Substitutions in a nanobody against Lentilactobacillus acylphosphatase

The target was an acylphosphatase from Lentilactobacillus, with this sequence: MTLKTISINVTGIVQGVGFRYYTIKAARKLDLTGWVKNLPDGSVQIMATGPAEQLDQFSAVVKKSPAPAGKVTNFTINYLPYHTFDDFNVKY

The starting nanobody had this sequence: QVQLQESGGGLVQAGGSLRLSCAASGSISSSSVMGWYRQAPGKQREFVAISFGGETDYAGSVKGRFTISRDNAKNTVYLQMNSLEPEDTAVYYCNVFQNLENYWGQGTQVTVSA

The predicted pose of the binder on its target:
């Protein structure tokens, strides 16, 4: 099992709709570690570490917005050097 | 499977209060996301309030007037609605997110008359 680290940035209706909390729940269900953060430009940034299969499933969930009132209009993903995190939380 | 049942809707005059309840059945994690949404006629469903792990958040239009609370022992989420306005008239839906899925109740009608 190979662990990878990704960075995701999403834009759209992604702040003020609970998006970060739905994202945390999805990540924890998939046993991922990392964080989710609202950025000042209205976007959301996510860091996640875990197995590639779980990261792929997580990315698909995020791209379609796990939050019912959310809407992702732009989605970008970058693979990063491996990094460990203790949990999956909101980062401020 | 999760099944949700809302209750507590009804007709109320502007300035009044209502308390909605949503009972969840089935296997619910205490760490699930639970929330309230609403849909007025001819409009899209909109976010009202969310409860997750002791955290709460609200749509700007209801802050200060609505309060979400959660009883994990009863698998129940509440929405206390104060200072109701006609613009709050909608069908209110309970939501639970767990296992990568959103579950919805059938909704309860709230009607606020002038």
């Amino acid at each position: 099992m190979t662990l990878k680290t990704i960075s995701i940035n999403v834009t759209g209706i992604v702040q003020g709709v609970g998006f970060r909390y739905y994202t945390i729940k999805a990540a924890r269900k998939l046993d991922l570690t990392g964080w989710v953060k609202n950025l000042p430009d209205g976007s959301v940034q996510i860091m996640a570490t875990g197995p590639a299969e779980q990261l792929d499933q997580f990315s698909a969930v995020v791209k379609k917005s796990p939050a019912p009132a959310g809407k992702v209009t732009n989605f970008t993903i970058n693979y990063l050097p491996y990094h460990t995190f203790d949990d999956f939380n909101v980062k401020y | 499977q999760v099944q949700l049942q809302e209750s507590g809707g009804g007709l109320v005059q502007a300035g009044g209060s209502l308390r909605l309840s949503c009972a969840a059945s089935g296997s619910i994690s205490s760490s699930s996301v639970m929330g309230w949404y609403r849909q007025a006629p001819g409009k899209q469903r909109e976010f009202v309030a969310i409860s997750f792990g002791g955290e709460t958040d609200y749509a700007g239009s209801v802050k200060g007037r609505f309060t979400i609370s959660r009883d994990n022992a009863k698998n129940t989420v509440y929405l206390q609605m104060n200072s109701l306005e006609p613009e709050d008239t909608a069908v209110y839906y309970c939501n639970v997110f767990q296992n990568l899925e959103n579950y919805w109740g059938q909704g309860t009608q709230v009607t606020v008359s002038a």

Residues are numbered sequentially along each chain, without an antibody numbering scheme. All structures and binding outcomes here were computed, and none has been checked by experiment.

The nanobody lay across a helical stretch of the target, from Arg20 to Leu30, and the loops beside it. From CDR1, Ser31 hydrogen-bonded to target Lys25, and Val33 rested against target Tyr22 and Lys25. From CDR2, Ile50 and Phe52 met the helix around target Tyr21. In CDR3, Phe97 and Leu100 lay on either side of target Ala26, while Asn95, Asn99 and Asn102 hydrogen-bonded to target Tyr22, Lys29 and the Pro66 backbone, respectively. The framework also took part: Phe47 touched target Gly16 and Val17, Tyr37 and Trp104 touched target Pro68, and Tyr37 hydrogen-bonded to target Tyr22.

1. Predicted binding with S31N and F97M worsened sharply. Binder Ser31 had hydrogen-bonded to target Lys25, and binder Phe97 had lain against target Tyr22, Lys25, Ala26 and Pro66. The mutant could not be placed reliably on the target. Flexible methionine may be a poor stand-in for a flat ring, but either substitution could have been responsible.

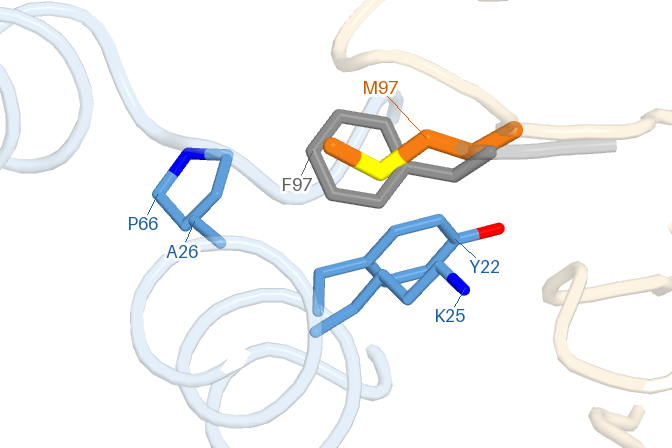
F97M is shown near target Tyr22, Lys25, Ala26 and Pro66, with the old side chain gray, the new one orange and target residues blue. Each close-up shows one of several predicted models, with close polar atoms joined by dashes; a bond that most other predictions lack is treated as absent in the text.

2. Carrying F52V, the nanobody was predicted to be a much weaker binder than the starting design. Its CDR2 ring had covered target Tyr21, Ile24 and Lys25, and with valine no dependable binding arrangement emerged. Valine is hydrophobic too, but was probably too short to span that patch.

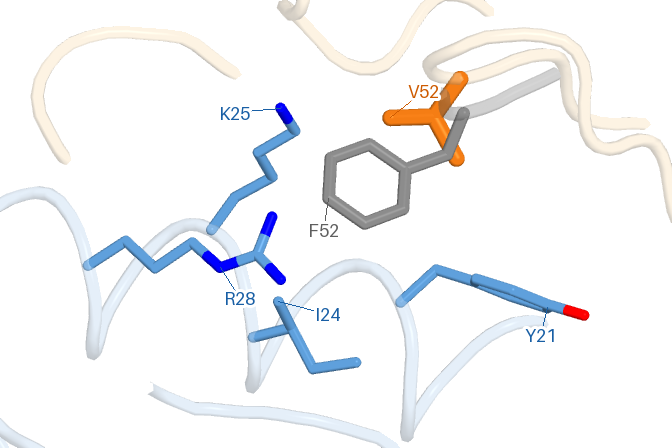
F52V is shown with target Tyr21, Ile24, Lys25 and Arg28.

3. The E55V mutant came out ahead in predicted affinity. Glu55, in CDR2, had only grazed target Tyr21, whereas valine settled against it. A small nonpolar group plausibly suited the aromatic ring better than a carboxylate, which is costly to pull out of water. This became the best design so far, and Val55 was carried forward.

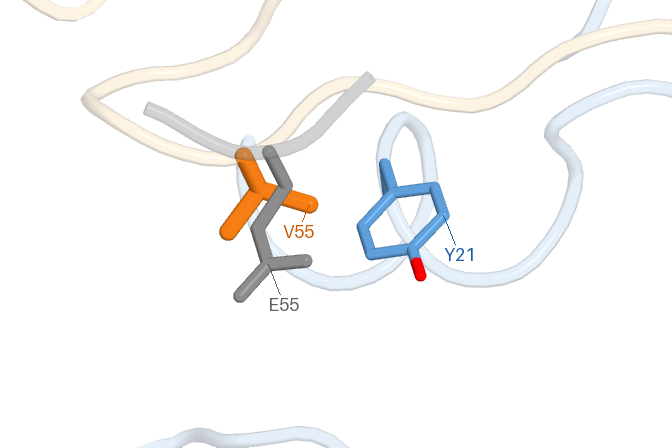
E55V is shown beside target Tyr21.

4. With S32Y and F52W introduced, the computed verdict was severe impairment. Binder Ser32 had only brushed target Lys25, while binder Phe52 had covered the Tyr21 patch. The mutant's position on the target was uncertain. Both side chains grew, so crowding was possible at either site, and tryptophan could not be judged separately.

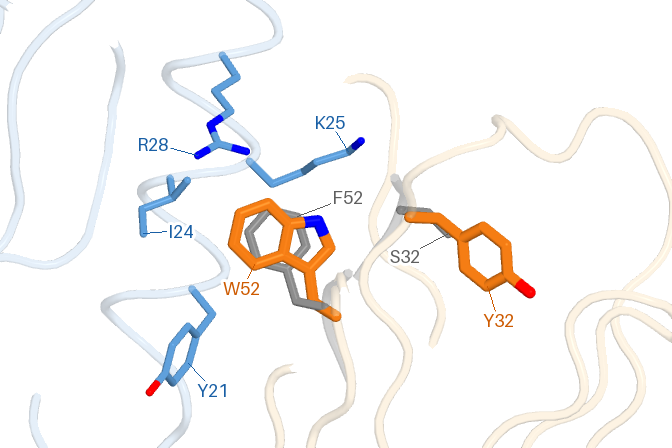
F52W and S32Y are shown with target Tyr21, Ile24, Lys25 and Arg28.

5. I50F was tried, and modelled binding dropped. In CDR2, Ile50 had touched target Tyr21 and Tyr22. Phenylalanine kept Tyr21 and reached target Gly18 but lost Tyr22, suggesting that the compact, branched side chain fitted against the tyrosines better than a larger ring.

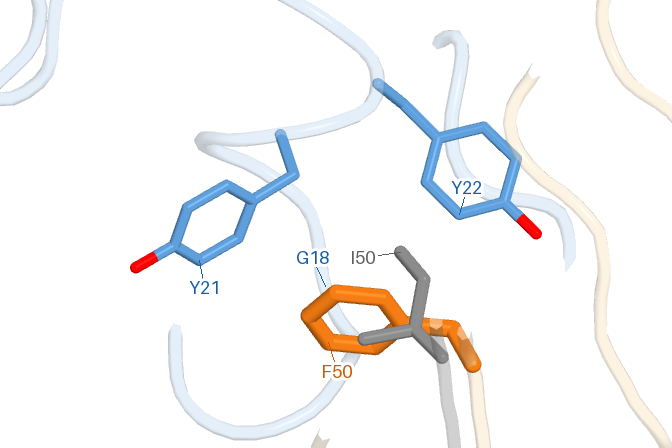
I50F is shown with target Gly18, Tyr21 and Tyr22.

6. When F52P was introduced into the best design so far, predicted binding was greatly weakened. The ring that had lain on target Tyr21, Ile24 and Lys25 was gone, and no trustworthy complex was obtained. Proline offers little reach, and its constrained backbone may also have distorted CDR2.

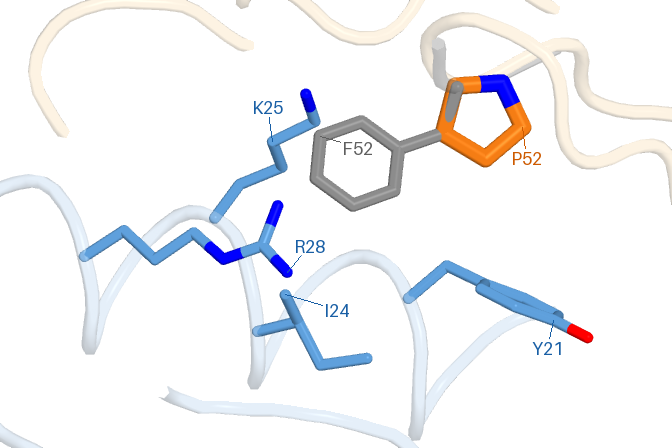
F52P is shown with target Tyr21, Ile24, Lys25 and Arg28.

7. Binding with F97Q and L100Q was predicted to be far worse. These CDR3 residues had formed a hydrophobic surface, Phe97 against target Tyr22, Lys25, Ala26 and Pro66, and Leu100 against target Ala26, Lys29, Leu30 and Val61. The mutant had no reliable placement. Polar amides probably suited this largely nonpolar patch poorly, though their separate effects were unknown.

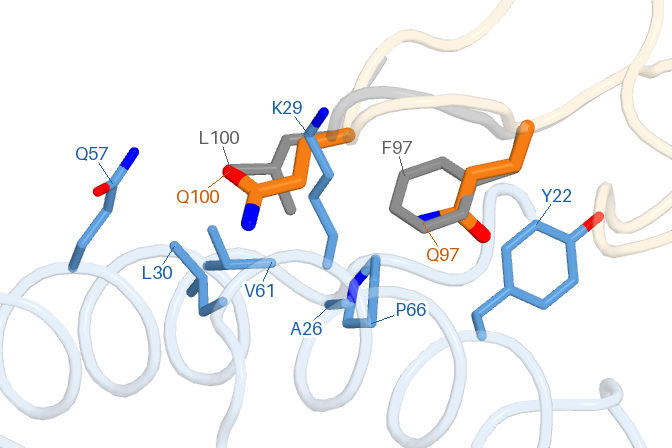
F97Q and L100Q are laid onto the earlier design's pose, with target Tyr22, Ala26, Lys29, Leu30, Gln57, Val61 and Pro66.

8. Carrying F52L, the nanobody was expected to bind much more weakly than the best design so far. Leucine kept target Tyr21 and Ile24 but lost Lys25, and binder Phe97 lost target Pro66. Binder Phe47 gained target Gly18, and binder Asp57 formed a salt bridge with target Arg20, yet these gains apparently could not make up for the missing ring.

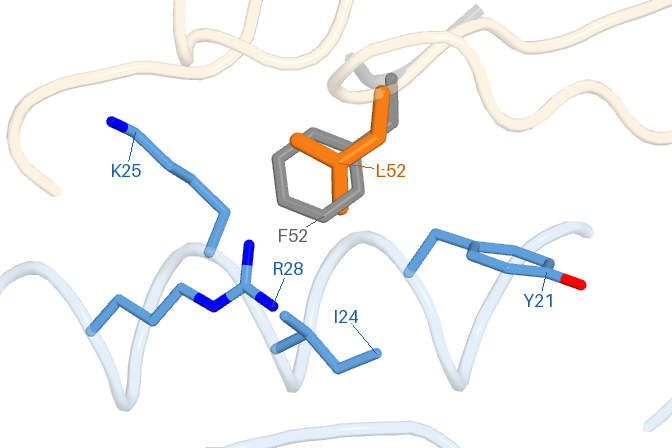
F52L is shown with target Tyr21, Ile24, Lys25 and Arg28.

9. The F52H and D57R mutant fell far behind in predicted affinity. In CDR2, Phe52 had covered the Tyr21 patch of the target, and Asp57 had lain at the fringe of target Arg20 and Tyr21. No convincing complex emerged. Histidine is smaller and more polar than phenylalanine, and the new arginine may have been repelled by target Arg20, so either could have contributed.

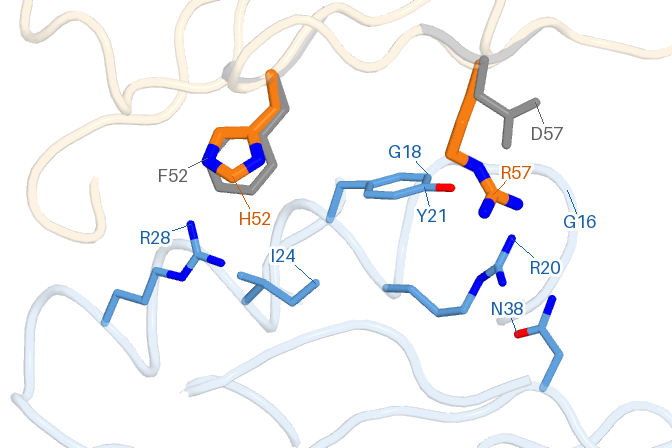
F52H and D57R are laid onto the earlier design's pose, with target Gly16, Gly18, Arg20, Tyr21, Ile24, Arg28 and Asn38.

10. For N102K, the computed verdict was a large loss of binding. Asn102, in CDR3, had hydrogen-bonded to the backbone of target Pro66 and rested on target Pro68. With lysine, the nanobody could not be positioned with confidence. A long, charged side chain was probably ill suited to so close an approach to this loop.

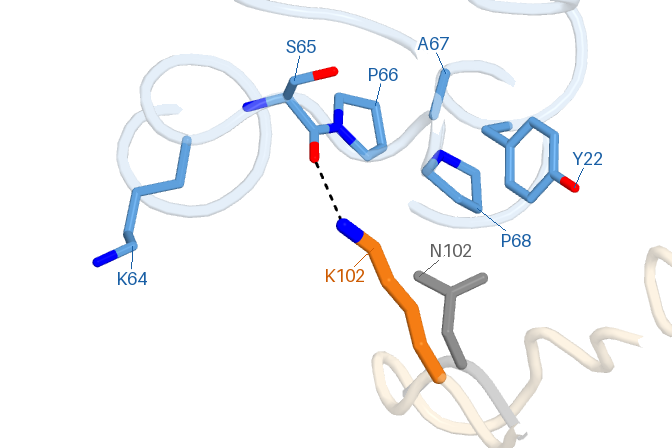
N102K is shown with target Tyr22, Lys64, Ser65, Pro66, Ala67 and Pro68.

11. S31V and F97S were tried together, and modelled binding dropped steeply. The nanobody left its original pose: Val31 now touched target Asn9 and Thr76, and Ser97 touched target Leu80. Losing both the serine hydroxyl at target Lys25 and the ring beside target Tyr22 probably undermined the old site, and the new contacts offered no evidence of a useful alternative.

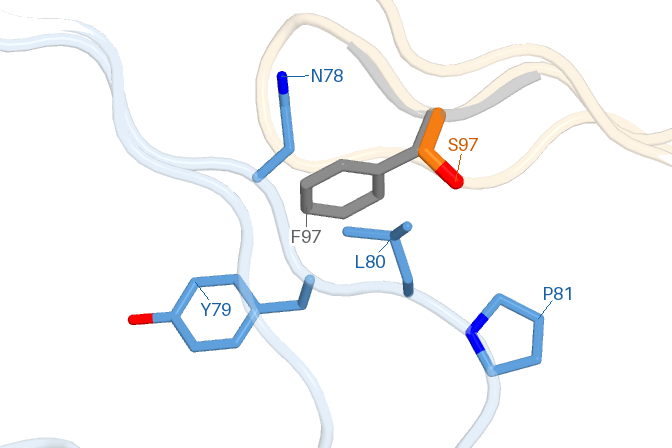
F97S is shown with the old binder laid onto the new pose, near target Asn78, Tyr79, Leu80 and Pro81.

12. When S32W and F97V were introduced, predicted binding was severely weakened. Bulk was added where binder Ser32 had skimmed target Lys25, and removed where binder Phe97 had fitted against the helix and target Pro66. The resulting pose was too uncertain to tell crowding from lost packing.

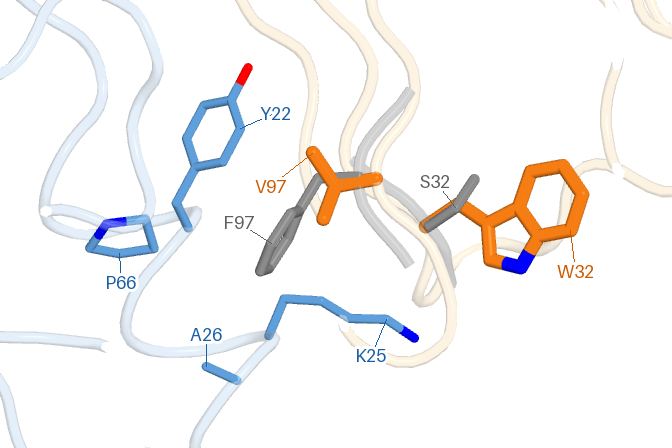
F97V and S32W are laid onto the earlier design's pose, with target Tyr22, Lys25, Ala26 and Pro66.

13. Predicted binding with F97I worsened greatly. The contacts of binder Phe97 with target Tyr22, Lys25, Ala26 and Pro66 gave way to no dependable pose. Because this substitution came alone, it implied that hydrophobicity was not enough here, and that the ring's size or flatness mattered.

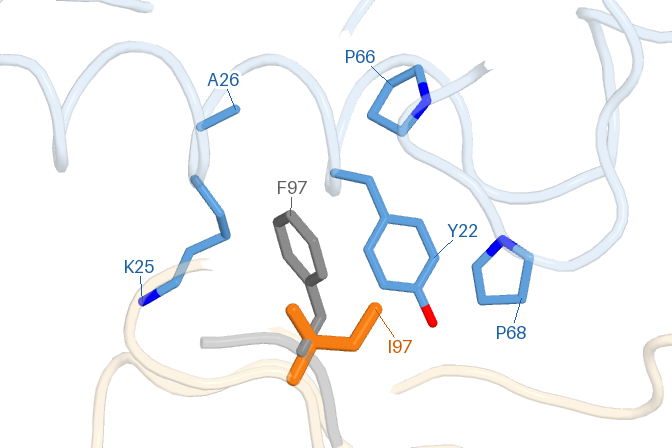
F97I is shown with target Tyr22, Lys25, Ala26, Pro66 and Pro68.

14. Carrying N99D and N102H, the nanobody was predicted to be a much stronger binder than the best design so far. In CDR3, Asp99 replaced a neutral hydrogen bond to target Lys29 with a salt bridge and also lay against that lysine. His102 preserved the Pro66 backbone hydrogen bond and the Pro68 contact on the target, while adding packing against target Tyr22. Binder Asn95 lost its hydrogen bond to that tyrosine, and binder Phe97 lost target Pro66. Charge pairing and the added ring could each have helped, but neither was tested alone. Both substitutions joined Val55 in the new best design so far.

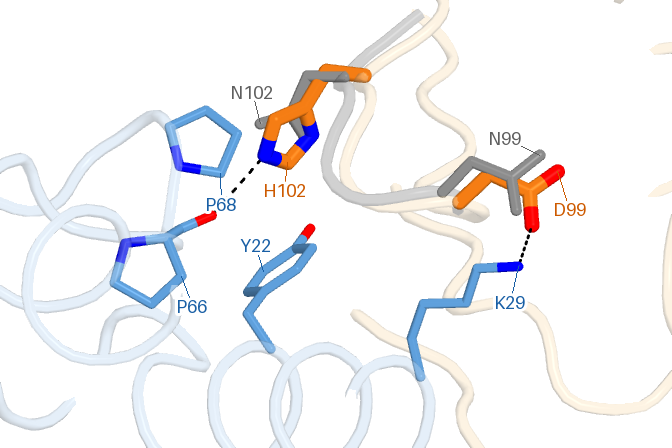
N102H and N99D are shown with target Tyr22, Lys29, Pro66 and Pro68.

15. The S31R and D57G mutant fell behind in predicted affinity. Binder Arg31 kept the backbone hydrogen bond to target Lys25 but lacked the one from serine's side chain, and it brought positive charge near that lysine. Binder Gly57 made no lasting contact where aspartate had grazed target Arg20 and Tyr21. Either change might explain the decline.

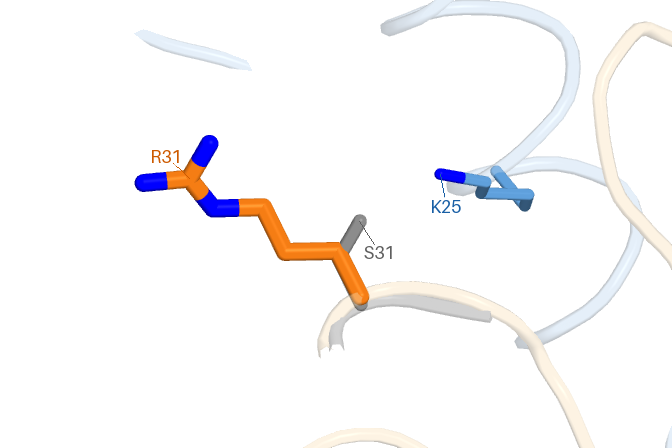
S31R is shown beside target Lys25.

16. For V33L, the computed verdict was essentially no change. In CDR1, leucine kept target Tyr22 and exchanged Lys25 for Tyr21. Binder Asp57 also settled against target Tyr21, and binder Asn95 regained its hydrogen bond to target Tyr22. The gains and the loss seemed to balance, and Val33 was retained.

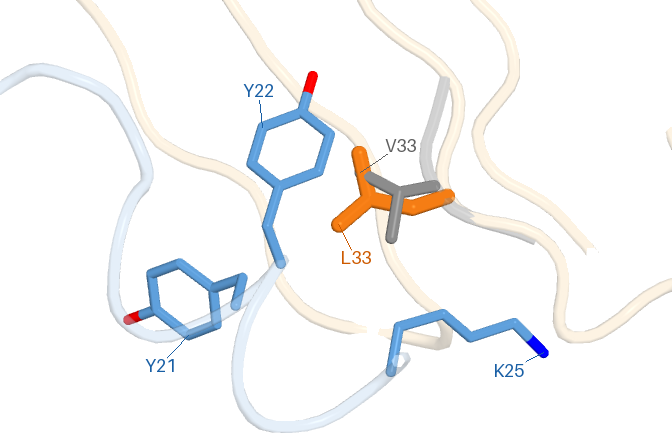
V33L is shown with target Tyr21, Tyr22 and Lys25.

17. F52I was tried, and modelled binding fell a long way. Isoleucine touched only target Tyr21, giving up Ile24 and Lys25. Binder Asp57 gained packing on that tyrosine and binder Asn95 hydrogen-bonded to target Tyr22, without rescuing the mutant. As with valine and leucine, an aliphatic side chain seemed unable to cover the ring's footprint.

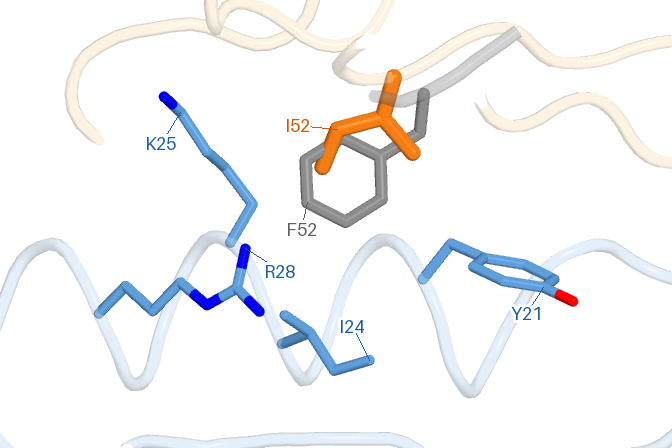
F52I is shown with target Tyr21, Ile24, Lys25 and Arg28.

18. When S32A and N95L were introduced, predicted binding was greatly weakened. Binder Ala32 brushed target Lys25 much as serine had. Binder Leu95 pressed against target Tyr22 and Pro68, which asparagine had only grazed, while binder His102 lost Tyr22. Leucine may have displaced the histidine, but the contacts did not clearly explain so large a loss, and S32A could not be excluded.

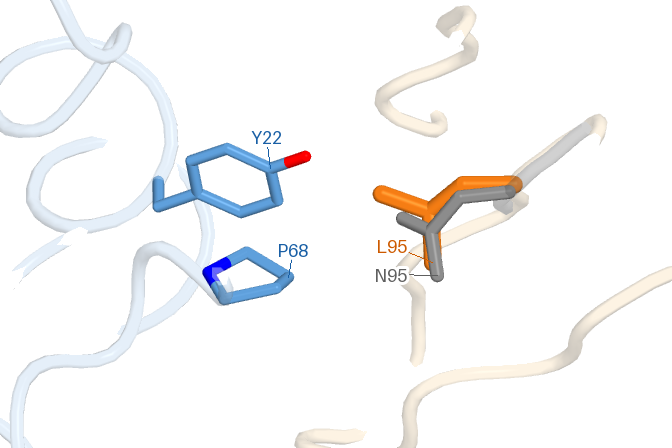
N95L is shown with target Tyr22 and Pro68.

19. Binding with S31V and F97L was predicted to worsen sharply. Valine removed the binder hydroxyl that had bonded to target Lys25, and leucine replaced the ring against target Tyr22, Lys25 and Ala26. No reliable pose emerged. This agreed with the other replacements of Phe97, although the pairing left leucine's share unknown.

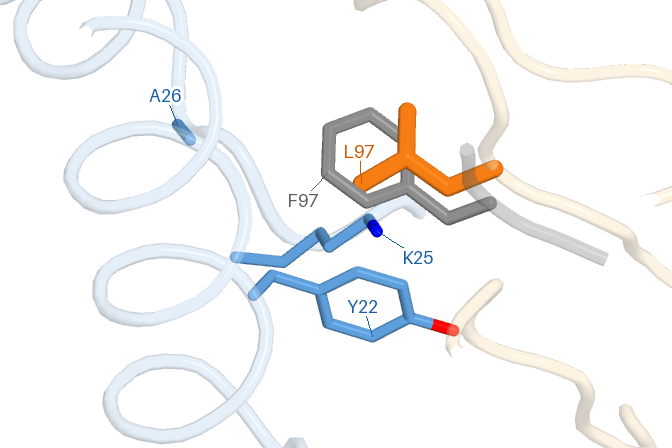
F97L is shown with target Tyr22, Lys25 and Ala26.

The best design overall was mutant 14, which carried E55V, N99D and N102H. It had a confidently modelled interface and was predicted to bind far better than the starting design.

Its sequence was: QVQLQESGGGLVQAGGSLRLSCAASGSISSSSVMGWYRQAPGKQREFVAISFGGVTDYAGSVKGRFTISRDNAKNTVYLQMNSLEPEDTAVYYCNVFQDLEHYWGQGTQVTVSA

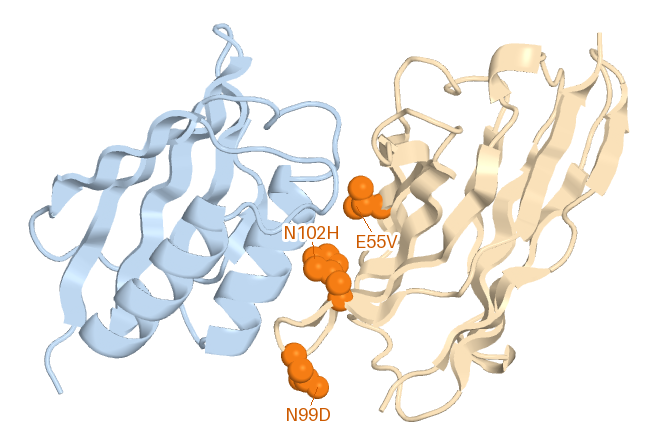
The whole final complex is shown with the target pale blue, the binder pale orange and the side chains that differ from the start as orange spheres.

For this target, the predictions favored phenylalanine at binder positions 52 and 97, one ring over target Tyr21, Ile24 and Lys25 and the other over target Tyr22, Lys25 and Ala26. Every mutant that replaced either fared far worse, though tryptophan and histidine at 52, and everything but isoleucine at 97, came only with other substitutions. Around these rings, the predictions favored aliphatic side chains: isoleucine at 50, valine at 55, and valine or leucine at 33. They also favored the combination of aspartate at 99, facing target Lys29, and histidine at 102, which combined ring packing with a hydrogen bond to the target's Pro66 backbone.

The evidence for keeping binder Ser31, Ser32, Asn95, Asp57 and Leu100 was weaker, since each was changed only in a pair, and the framework contacts from Tyr37, Phe47 and Trp104 went untested. The predictions argued most clearly against giving up either phenylalanine, putting that same ring at 50, or placing lysine at 102. They also suggested caution about adding positive charge near the target's Arg20 and Lys25.